Side-chain edits in a nanobody against ribosomal protein eL38

The surface that the nanobody covers lies near the C-terminus of eL38, a large ribosomal subunit protein from Saccharomycetales, and runs from a helix through a proline-containing loop into the final strand. All structures and binding outcomes here are computed predictions, not assay measurements.

Target sequence: MAREITDIKQFVELARRSDVKTATIKTHTISKSNGKKVNQTKFKVRGTKYLYTLIVNDEGKAKKLVQALPPTLKVTQV

Starting nanobody sequence: EVQLVESGGGVVQPGGSLRLSCVASRISVSKIITAWYRQTPGNQRDWLATILTSGTIFYADSVKGRFTVSRDNAKNTVYLQMNSLRPEDTALYYCRDMTNGYWGQGTLVTVSS

The two are predicted to dock like this:
């Protein structure tokens, strides 16, 4: 099951749970209807019931999240 | 199995530069996310920078503009170039394989007269 989280602080708290061991990062470029390109980064963590996803379109927020990830988490980029 | 070995630490004067190396074995640095941390006595390890497998790099604000990360896949090495060093940069510096959860042993950097 998948669930989107929009608040970085809440996502980090989920990532610190004892049942969360892994995270994935995926970046891709999205073209808007006006032709403007935006880099979208998805951070995903797997809990026992849900796959939690945080979507960021802003490099500053992506940096903040990378900095905040707990050291117990094994991270891959897909 | 994966092993990370840091080197290049030493004693330098304020304003000086050092280049740290993190050499990986049993895995390619191109296939892992690598991060640099440092630790002073009595404190938790502080995050400095992360290089993603794509080559995208994030820096902590405290070191942005002074420290630069690079990766040399042929030498299976991630570097931390440290410029304009200050006494507060004195610490034990670690690289970490964020993908498999391994730490290096650390290399000591001392910035003092």
């Amino acid at each position: 099951m998948a669930r989107e989280i929009t608040d970085i602080k809440q996502f980090v708290e989920l990532a610190r749970r004892s049942d969360v061991k892994t995270a994935t990062i995926k970046t891709h470029t999205i073209s808007k209807s006006n032709g403007k390109k935006v880099n979208q980064t998805k951070f995903k963590v797997r809990g026992t019931k849900y796959l939690y996803t945080l979507i960021v379109n802003d490099e500053g927020k992506a940096k903040k999240l990378v900095q905040a990830l707990p050291p117990t988490l094994k991270v891959t980029q897909v | 199995e994966v092993q990370l070995v840091e080197s290049g630490g030493g004693v330098v004067q304020p304003g000086g530069s050092l280049r740290l190396s993190c050499v990986a074995s049993r895995i390619s640095v191109s296939k892992i996310i690598t991060a640099w941390y440092r630790q002073t006595p009595g404190n938790q390890r502080d995050w400095l920078a992360t290089i993603l497998t794509s080559g995208t790099i994030f820096y902590a604000d405290s070191v942005k503009g002074r420290f630069t990360v690079s990766r040399d896949n042929a030498k299976n090495t991630v570097y931390l170039q440290m410029n304009s060093l200050r006494p507060e940069d004195t610490a034990l510096y670690y690289c970490r394989d964020m993908t498999n959860g391994y730490w290096g042993q650390g290399t000591l950097v001392t910035v003092s007269s």

Numbering is sequential along each chain and follows no antibody scheme. On the target's helix, the binder's F58 rests against A62, K63 and V66, its T50 against V66 and its W47 against Q67, while its D61 forms a salt bridge with K63. The binder's R96 meets the target's loop at P71, and its I33, L52, T53, S54, M98 and T99 engage the strand from V75 to Q77. Each variant is built on the reference, the best design so far, and compared with it. All edits are in the binder.

Binding is evaluated for L52->N with T99->V, which greatly hurts it in the prediction. In CDR2, L52 lies against target Q77, and in CDR3, T99 hydrogen-bonds to the backbone of target V75. Asparagine makes the first site polar and valine removes the hydroxyl from the second. Either could matter, and the variant has no reliable pose to show which.

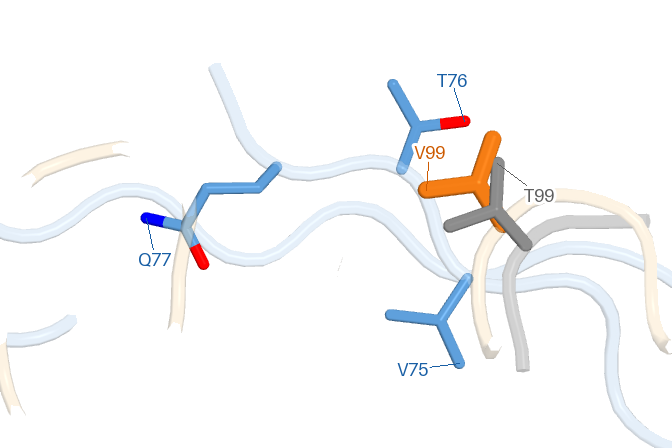
T99->V beside target V75, T76 and Q77, with the old side chain gray, the new one orange and target residues blue. Dashes in these pictures mark polar contacts in a single prediction; the text counts only contacts that most of the models share.

I33->L with F58->Y is a predicted gain for binding. In CDR1, leucine covers target V75 and T76 as isoleucine does. In CDR2, tyrosine keeps the ring's contacts with target A62, K63 and V66 and also reaches E59, a polar neighbor that plausibly suits its hydroxyl. The edits are not tested apart, and both enter the new reference.

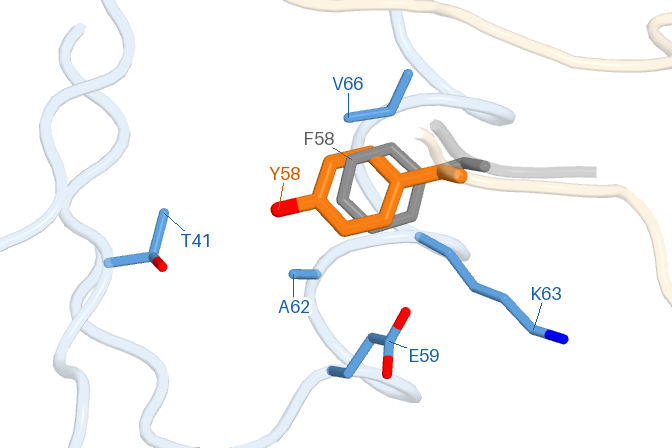
F58->Y beside target E59, A62, K63 and V66.

The thing to know about S54->G with M98->I is that the pair sharply weakens the predicted interaction. S54 in CDR2 bonds to target Q77 through both side chain and backbone, and M98 in CDR3 pairs its backbone with that of target V75. Glycine may loosen one loop, or branched isoleucine crowd the other, but the variant cannot be placed with confidence.

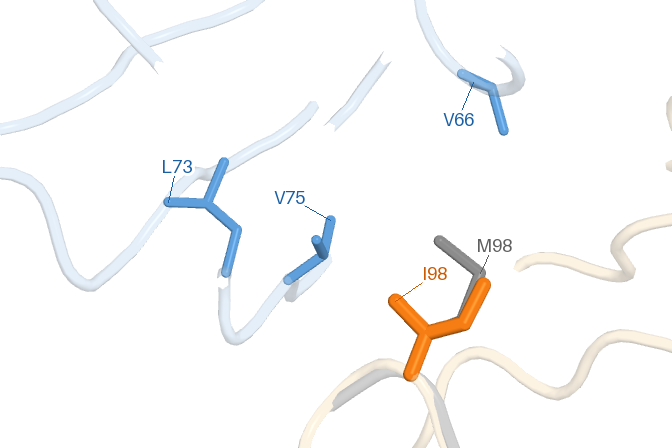
M98->I, overlaid on the reference pose, near target V66, L73 and V75.

L33->I, T53->I and Y58->F: essentially no change in predicted binding. Position 33 still covers target V75 and T76, and F58 gives up target E59. In CDR2, I53 keeps the backbone hydrogen bond to target Q77 and replaces the side-chain bond with packing. This variant is simply the starting design with T53->I, so that hydroxyl appears dispensable. The reference stays.

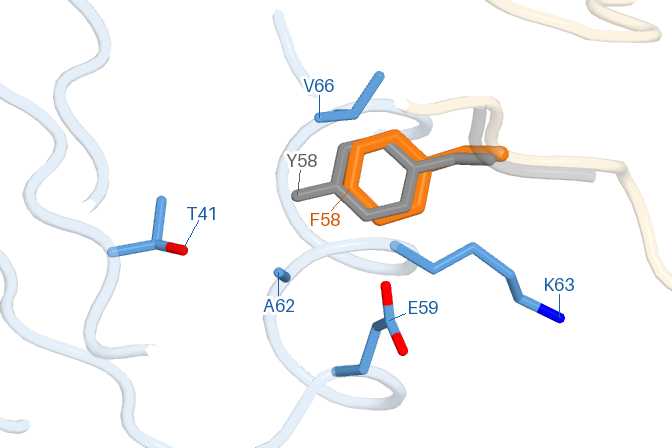
Y58->F beside target E59, A62, K63 and V66.

In this model, L33->Y with L52->P appears to leave the binder far worse at binding the target. The leucines lie along the target's strand, L33 on V75 and T76 and L52 on Q77. Tyrosine may be too large, and proline may distort CDR2, although no dependable complex emerges to confirm either idea.

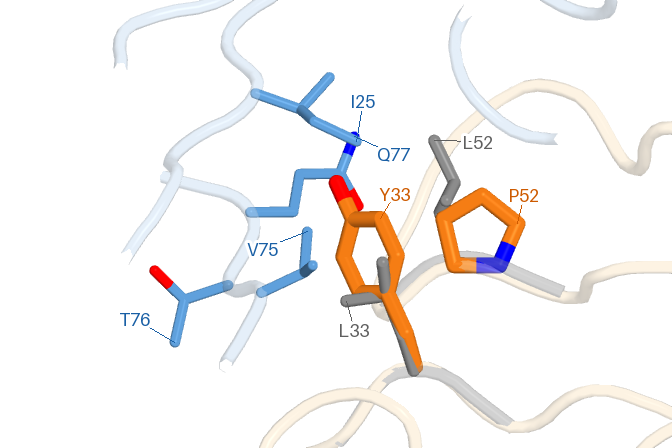
L33->Y and L52->P, overlaid on the reference pose, near target I25, V75, T76 and Q77.

If L33->E, R96->M and T99->S were made, binding would probably be severely compromised. Glutamate brings a charge to the nonpolar contact with target V75. Methionine cannot reproduce the hydrogen bond from R96, in CDR3, to the backbone of target P71. Serine keeps the hydroxyl of T99 but lacks a methyl group for packing against V75. The pose is uncertain, and the effects cannot be separated.

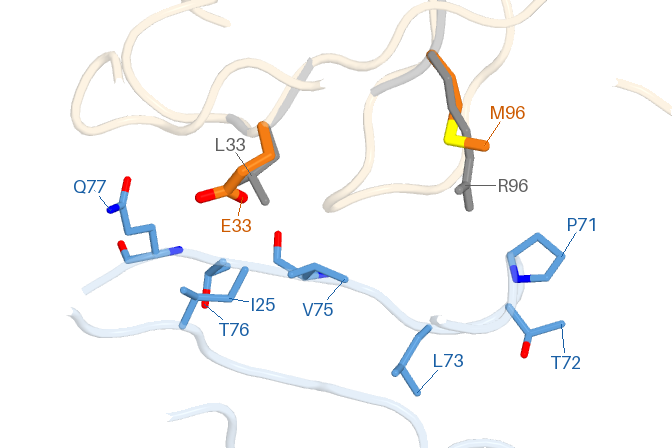
R96->M and L33->E, overlaid on the reference pose, near target P71, V75 and T76.

Binding is evaluated for Y58->F with Y59->F, which hurts the modelled interaction badly and leaves no trustworthy pose. Y58 lies along the target's helix, whereas the binder's Y59 only grazes target K63. Since earlier designs accommodate F58, suspicion falls on Y59->F, but so faint a contact does not explain the loss.

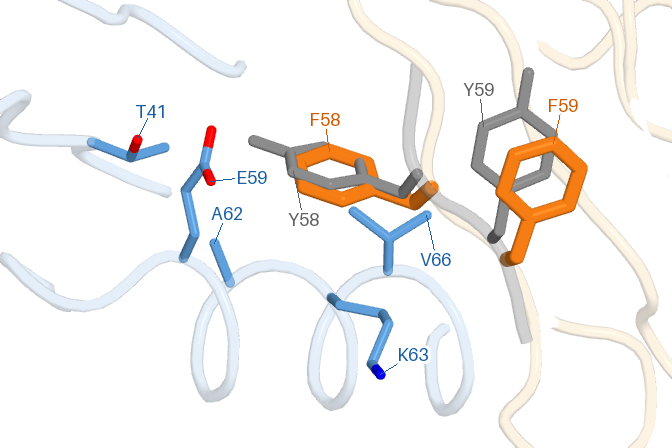
Y58->F and Y59->F near target E59, A62, K63 and V66.

T50->S with T99->I is a large predicted loss for binding. Serine trims a methyl group from a CDR2 residue that rests on target V66, and isoleucine has no hydroxyl to offer the backbone of target V75. Both are plausible costs, though the binder's placement is too doubtful to examine them.

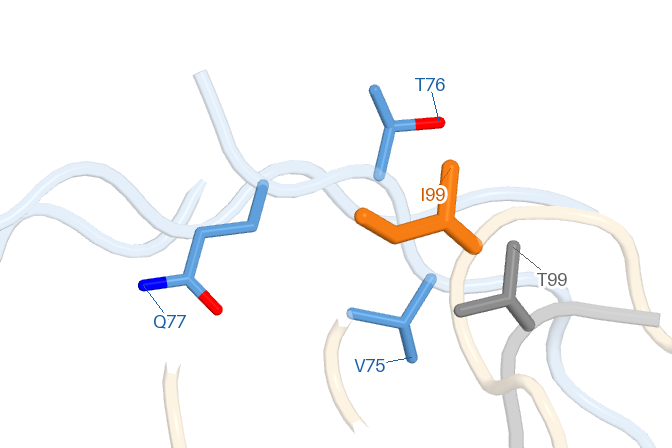
T99->I beside target V75, T76 and Q77.

The thing to know about L52->F with N100->T is that it is expected to weaken the interaction greatly. N100 in CDR3 merely brushes target K74, while L52 sits against target Q77, where a rigid ring may fit poorly. With no credible docked structure, an effect of threonine on the shape of CDR3 also remains possible.

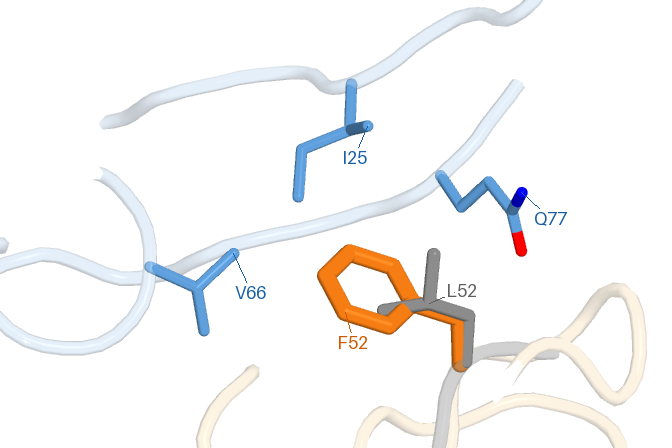
L52->F, overlaid on the reference pose, near target I25, V66 and Q77.

L33->I with L52->T: a far worse binder in the prediction, with no settled pose. Isoleucine at 33 covers target V75 and T76 in other designs, so L52->T is the likelier cause. Threonine is shorter and more polar than leucine and may not fill the space beside target Q77.

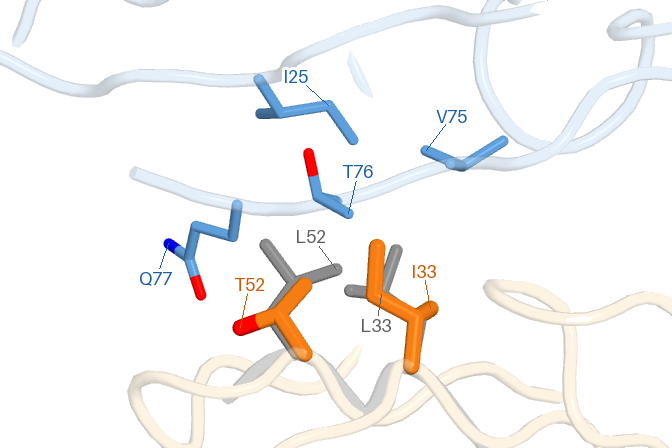
L33->I and L52->T, overlaid on the reference pose, near target I25, V75, T76 and Q77.

In this model, L33->M with L52->Y appears to leave the binder much worse at binding. Methionine offers target V75 and T76 a more flexible nonpolar chain, and tyrosine again brings a ring to target Q77. The complex is not reliably modelled, but the result fits a narrow shape requirement at 52.

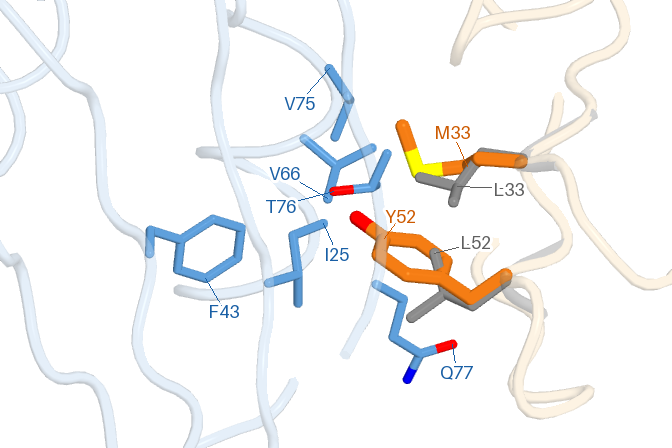
L52->Y and L33->M, overlaid on the reference pose, near target I25, V75, T76 and Q77.

If L52->I and S54->G were made, binding would probably be heavily compromised. Both positions face target Q77. Isoleucine keeps the size of leucine but branches nearer the backbone, and glycine removes the serine's side-chain hydrogen bond. No convincing pose results, and because S54->G also figures in an earlier loss, isoleucine need not be responsible.

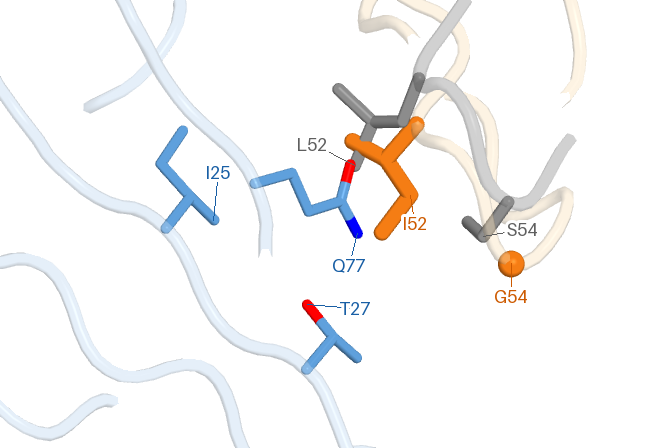
L52->I and S54->G near target I25, T27 and Q77.

Binding is evaluated for T53->L, S54->Q and T99->F, which together hurt it greatly in the model. The CDR2 edits replace small hydroxyl side chains bonded to target Q77, and phenylalanine cannot make the threonine's bond to target V75. Position 53 already tolerates isoleucine, so the other edits seem likelier causes, although the pose is unresolved.

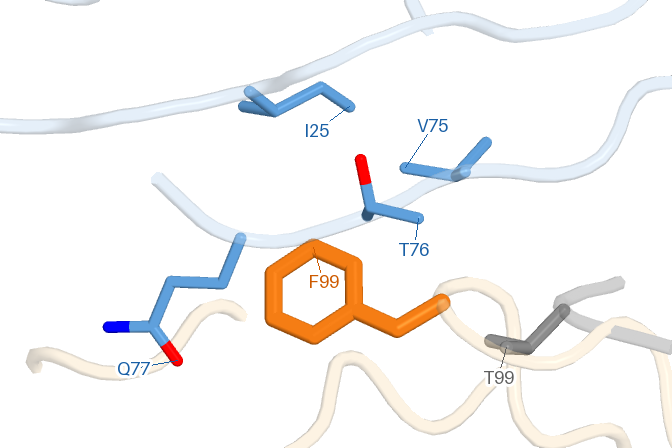
T99->F near target I25, V75, T76 and Q77.

S54->R, M98->R and G101->L together are a predicted gain for binding. R54 keeps the backbone bond to target Q77, exchanges the serine's side-chain bond for packing, and bonds to the backbone of V78, the target's last residue. R98 retains the backbone pairing with target V75 and adds hydrogen bonds to the backbone of target L69, P70 and L73. Arginine suits such a loop because its long side chain can donate to several exposed carbonyls. In CDR3, where G101 has no lasting contact, leucine lies across target T72, L73 and K74.

Elsewhere, the binder's W47 and Y59 gain contacts with target K63, while T50 leaves V66, R96 stops packing on P71, and T53 trades its side-chain bond to Q77 for packing. No single edit can be credited, and all three pass into the new reference.

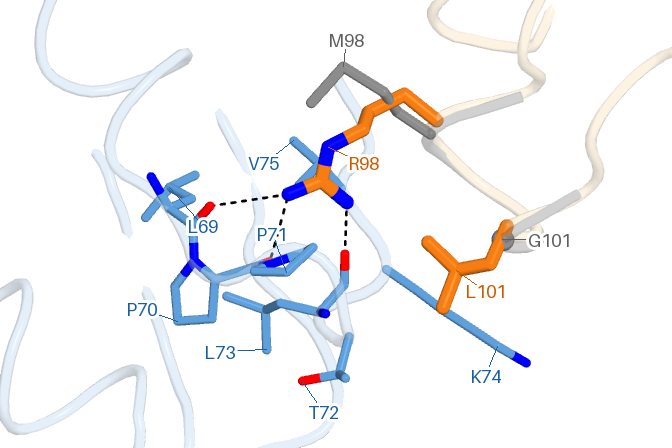
M98->R and G101->L beside the target's stretch from L69 to V75.

The thing to know about Y58->F with T99->W is that it markedly weakens the computed interaction, leaving the binding mode unclear. Phenylalanine lacks the hydroxyl that extends the ring toward target E59. Tryptophan puts a bulky ring where threonine bonds to target V75 and fits against V75 and T76, probably the more disruptive change.

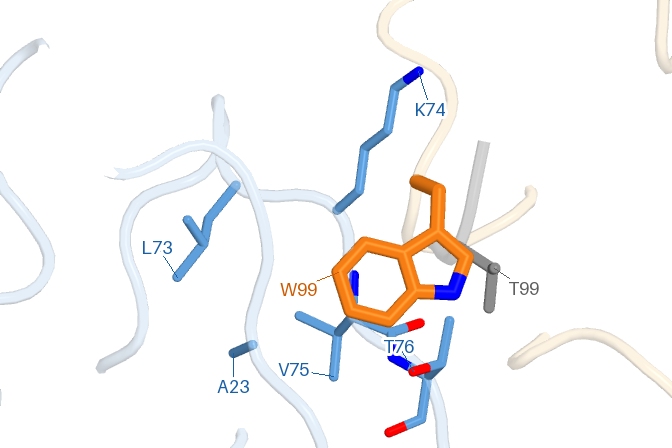
T99->W, overlaid on the reference pose, near target K74, V75 and T76.

L52->F with R54->G: a much worse predicted binder. The ring alters the fit against target Q77, and glycine removes the side chain that reaches along Q77 to V78. No firm pose is found, and since both residues occur in earlier losses, neither can be singled out.

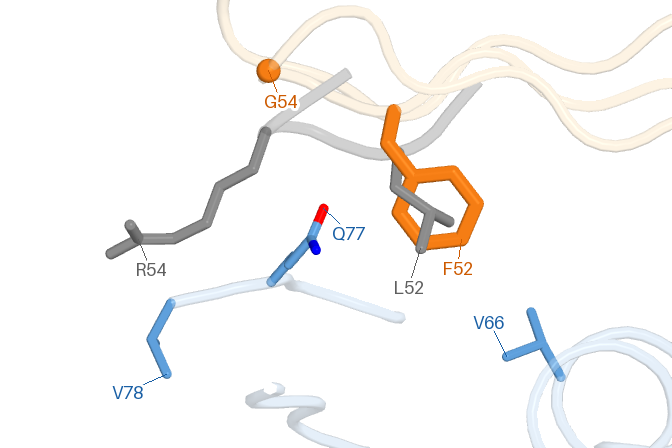
L52->F and R54->G near target V66, Q77 and V78.

In this model, L33->I with R96->S appears to leave the binder better at binding the target. I33 covers the same target V75 and T76, while S96 gives up the hydrogen bond to target P71 and makes no steady contact. The binder's T50 regains V66, its L52 reaches I25 and its R98 now lies against P71, although packing of T53 on Q77 and R98 on V75 lapses, as does the Y59 bond to K63. With R98 serving the target's loop, a second arginine nearby may be redundant or repulsive, but the contacts do not settle this. Both edits join the reference.

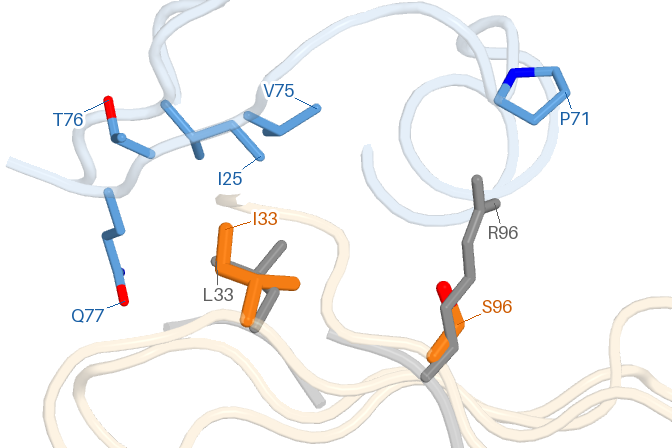
L33->I and R96->S near target I25, P71, V75, T76 and Q77.

If R98->N and T99->I were made, binding would probably be seriously compromised. Asparagine is likely too short to reach the backbone of target P70 and L73 as arginine does, and isoleucine again removes the hydroxyl that bonds to target V75. The model offers no secure placement from which to divide the loss.

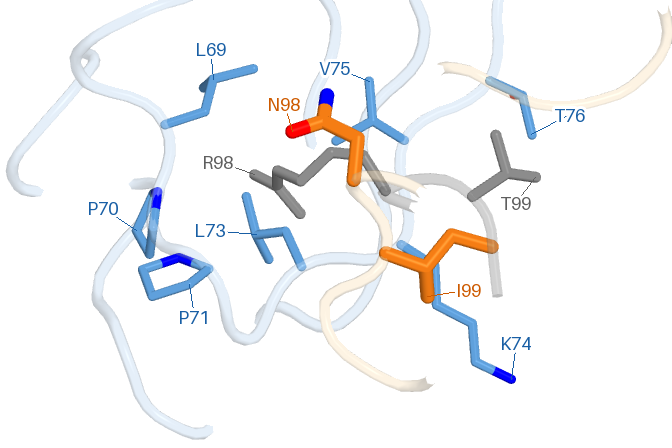
R98->N and T99->I, overlaid on the reference pose, near target P70, L73 and V75.

Binding is evaluated for R98->M with L101->N, which hurts it greatly in the prediction. M98 keeps the backbone pairing with target V75 but loses the bonds to P70 and L73 and the contact with P71. N101 only skims target P71 and T72, where leucine covers T72, L73 and K74. The binder's T99 gains packing on V75, which apparently cannot make up for the loosened hold on the loop.

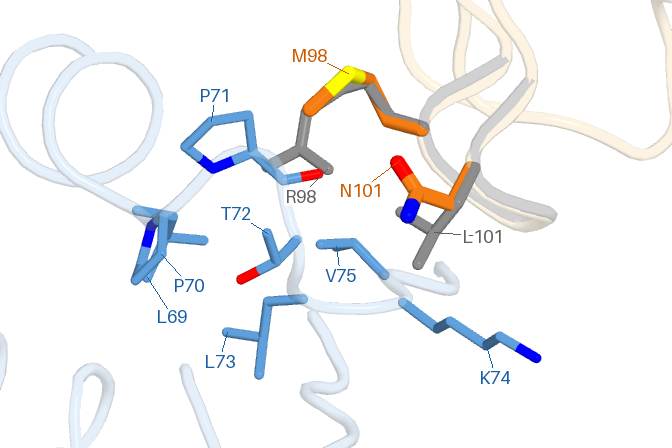
R98->M and L101->N beside the target's stretch from L69 to V75.

The best design overall is the reference formed by L33->I with R96->S. It differs from the start by S54->R, F58->Y, R96->S, M98->R and G101->L, and its predicted binding is far better, with moderate confidence in the interface.

Final nanobody sequence: EVQLVESGGGVVQPGGSLRLSCVASRISVSKIITAWYRQTPGNQRDWLATILTRGTIYYADSVKGRFTVSRDNAKNTVYLQMNSLRPEDTALYYCSDRTNLYWGQGTLVTVSS

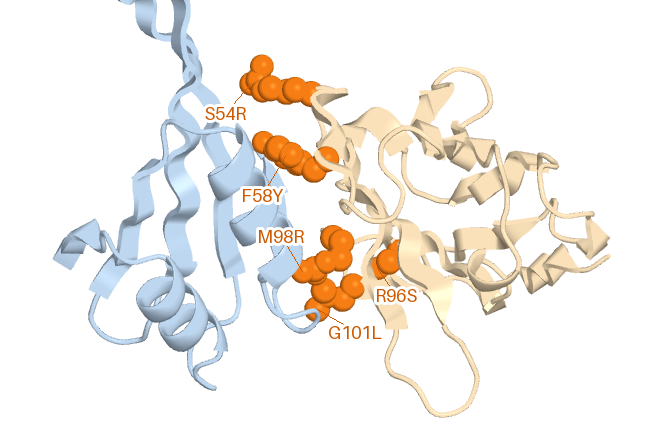
The final complex, with the target pale blue, the binder pale orange and side chains that differ from the start as orange spheres.

The predictions favor a binder that holds the target's helix, loop and final strand together. On the helix, they favor an aromatic ring at binder position 58, with tyrosine reaching E59, alongside the unedited W47 and D61 at K63 and T50 at V66. On the loop, they favor a long hydrogen-bond donor at 98 and a nonpolar side chain at 101, here arginine and leucine, with a small residue sufficient at 96. On the strand, they favor isoleucine or leucine at 33, leucine at 52, arginine at 54 and threonine at 99, with backbone hydrogen bonds from 53 and 54 to Q77 and from 98 to V75.

The predictions argue against glycine at 54, against removing R98 and L101 together, and against replacing L52 or T99, as every variant that does so fares far worse. Each of those variants carries more than one edit, so these cautions rest on combinations and do not establish the cost of any single substitution.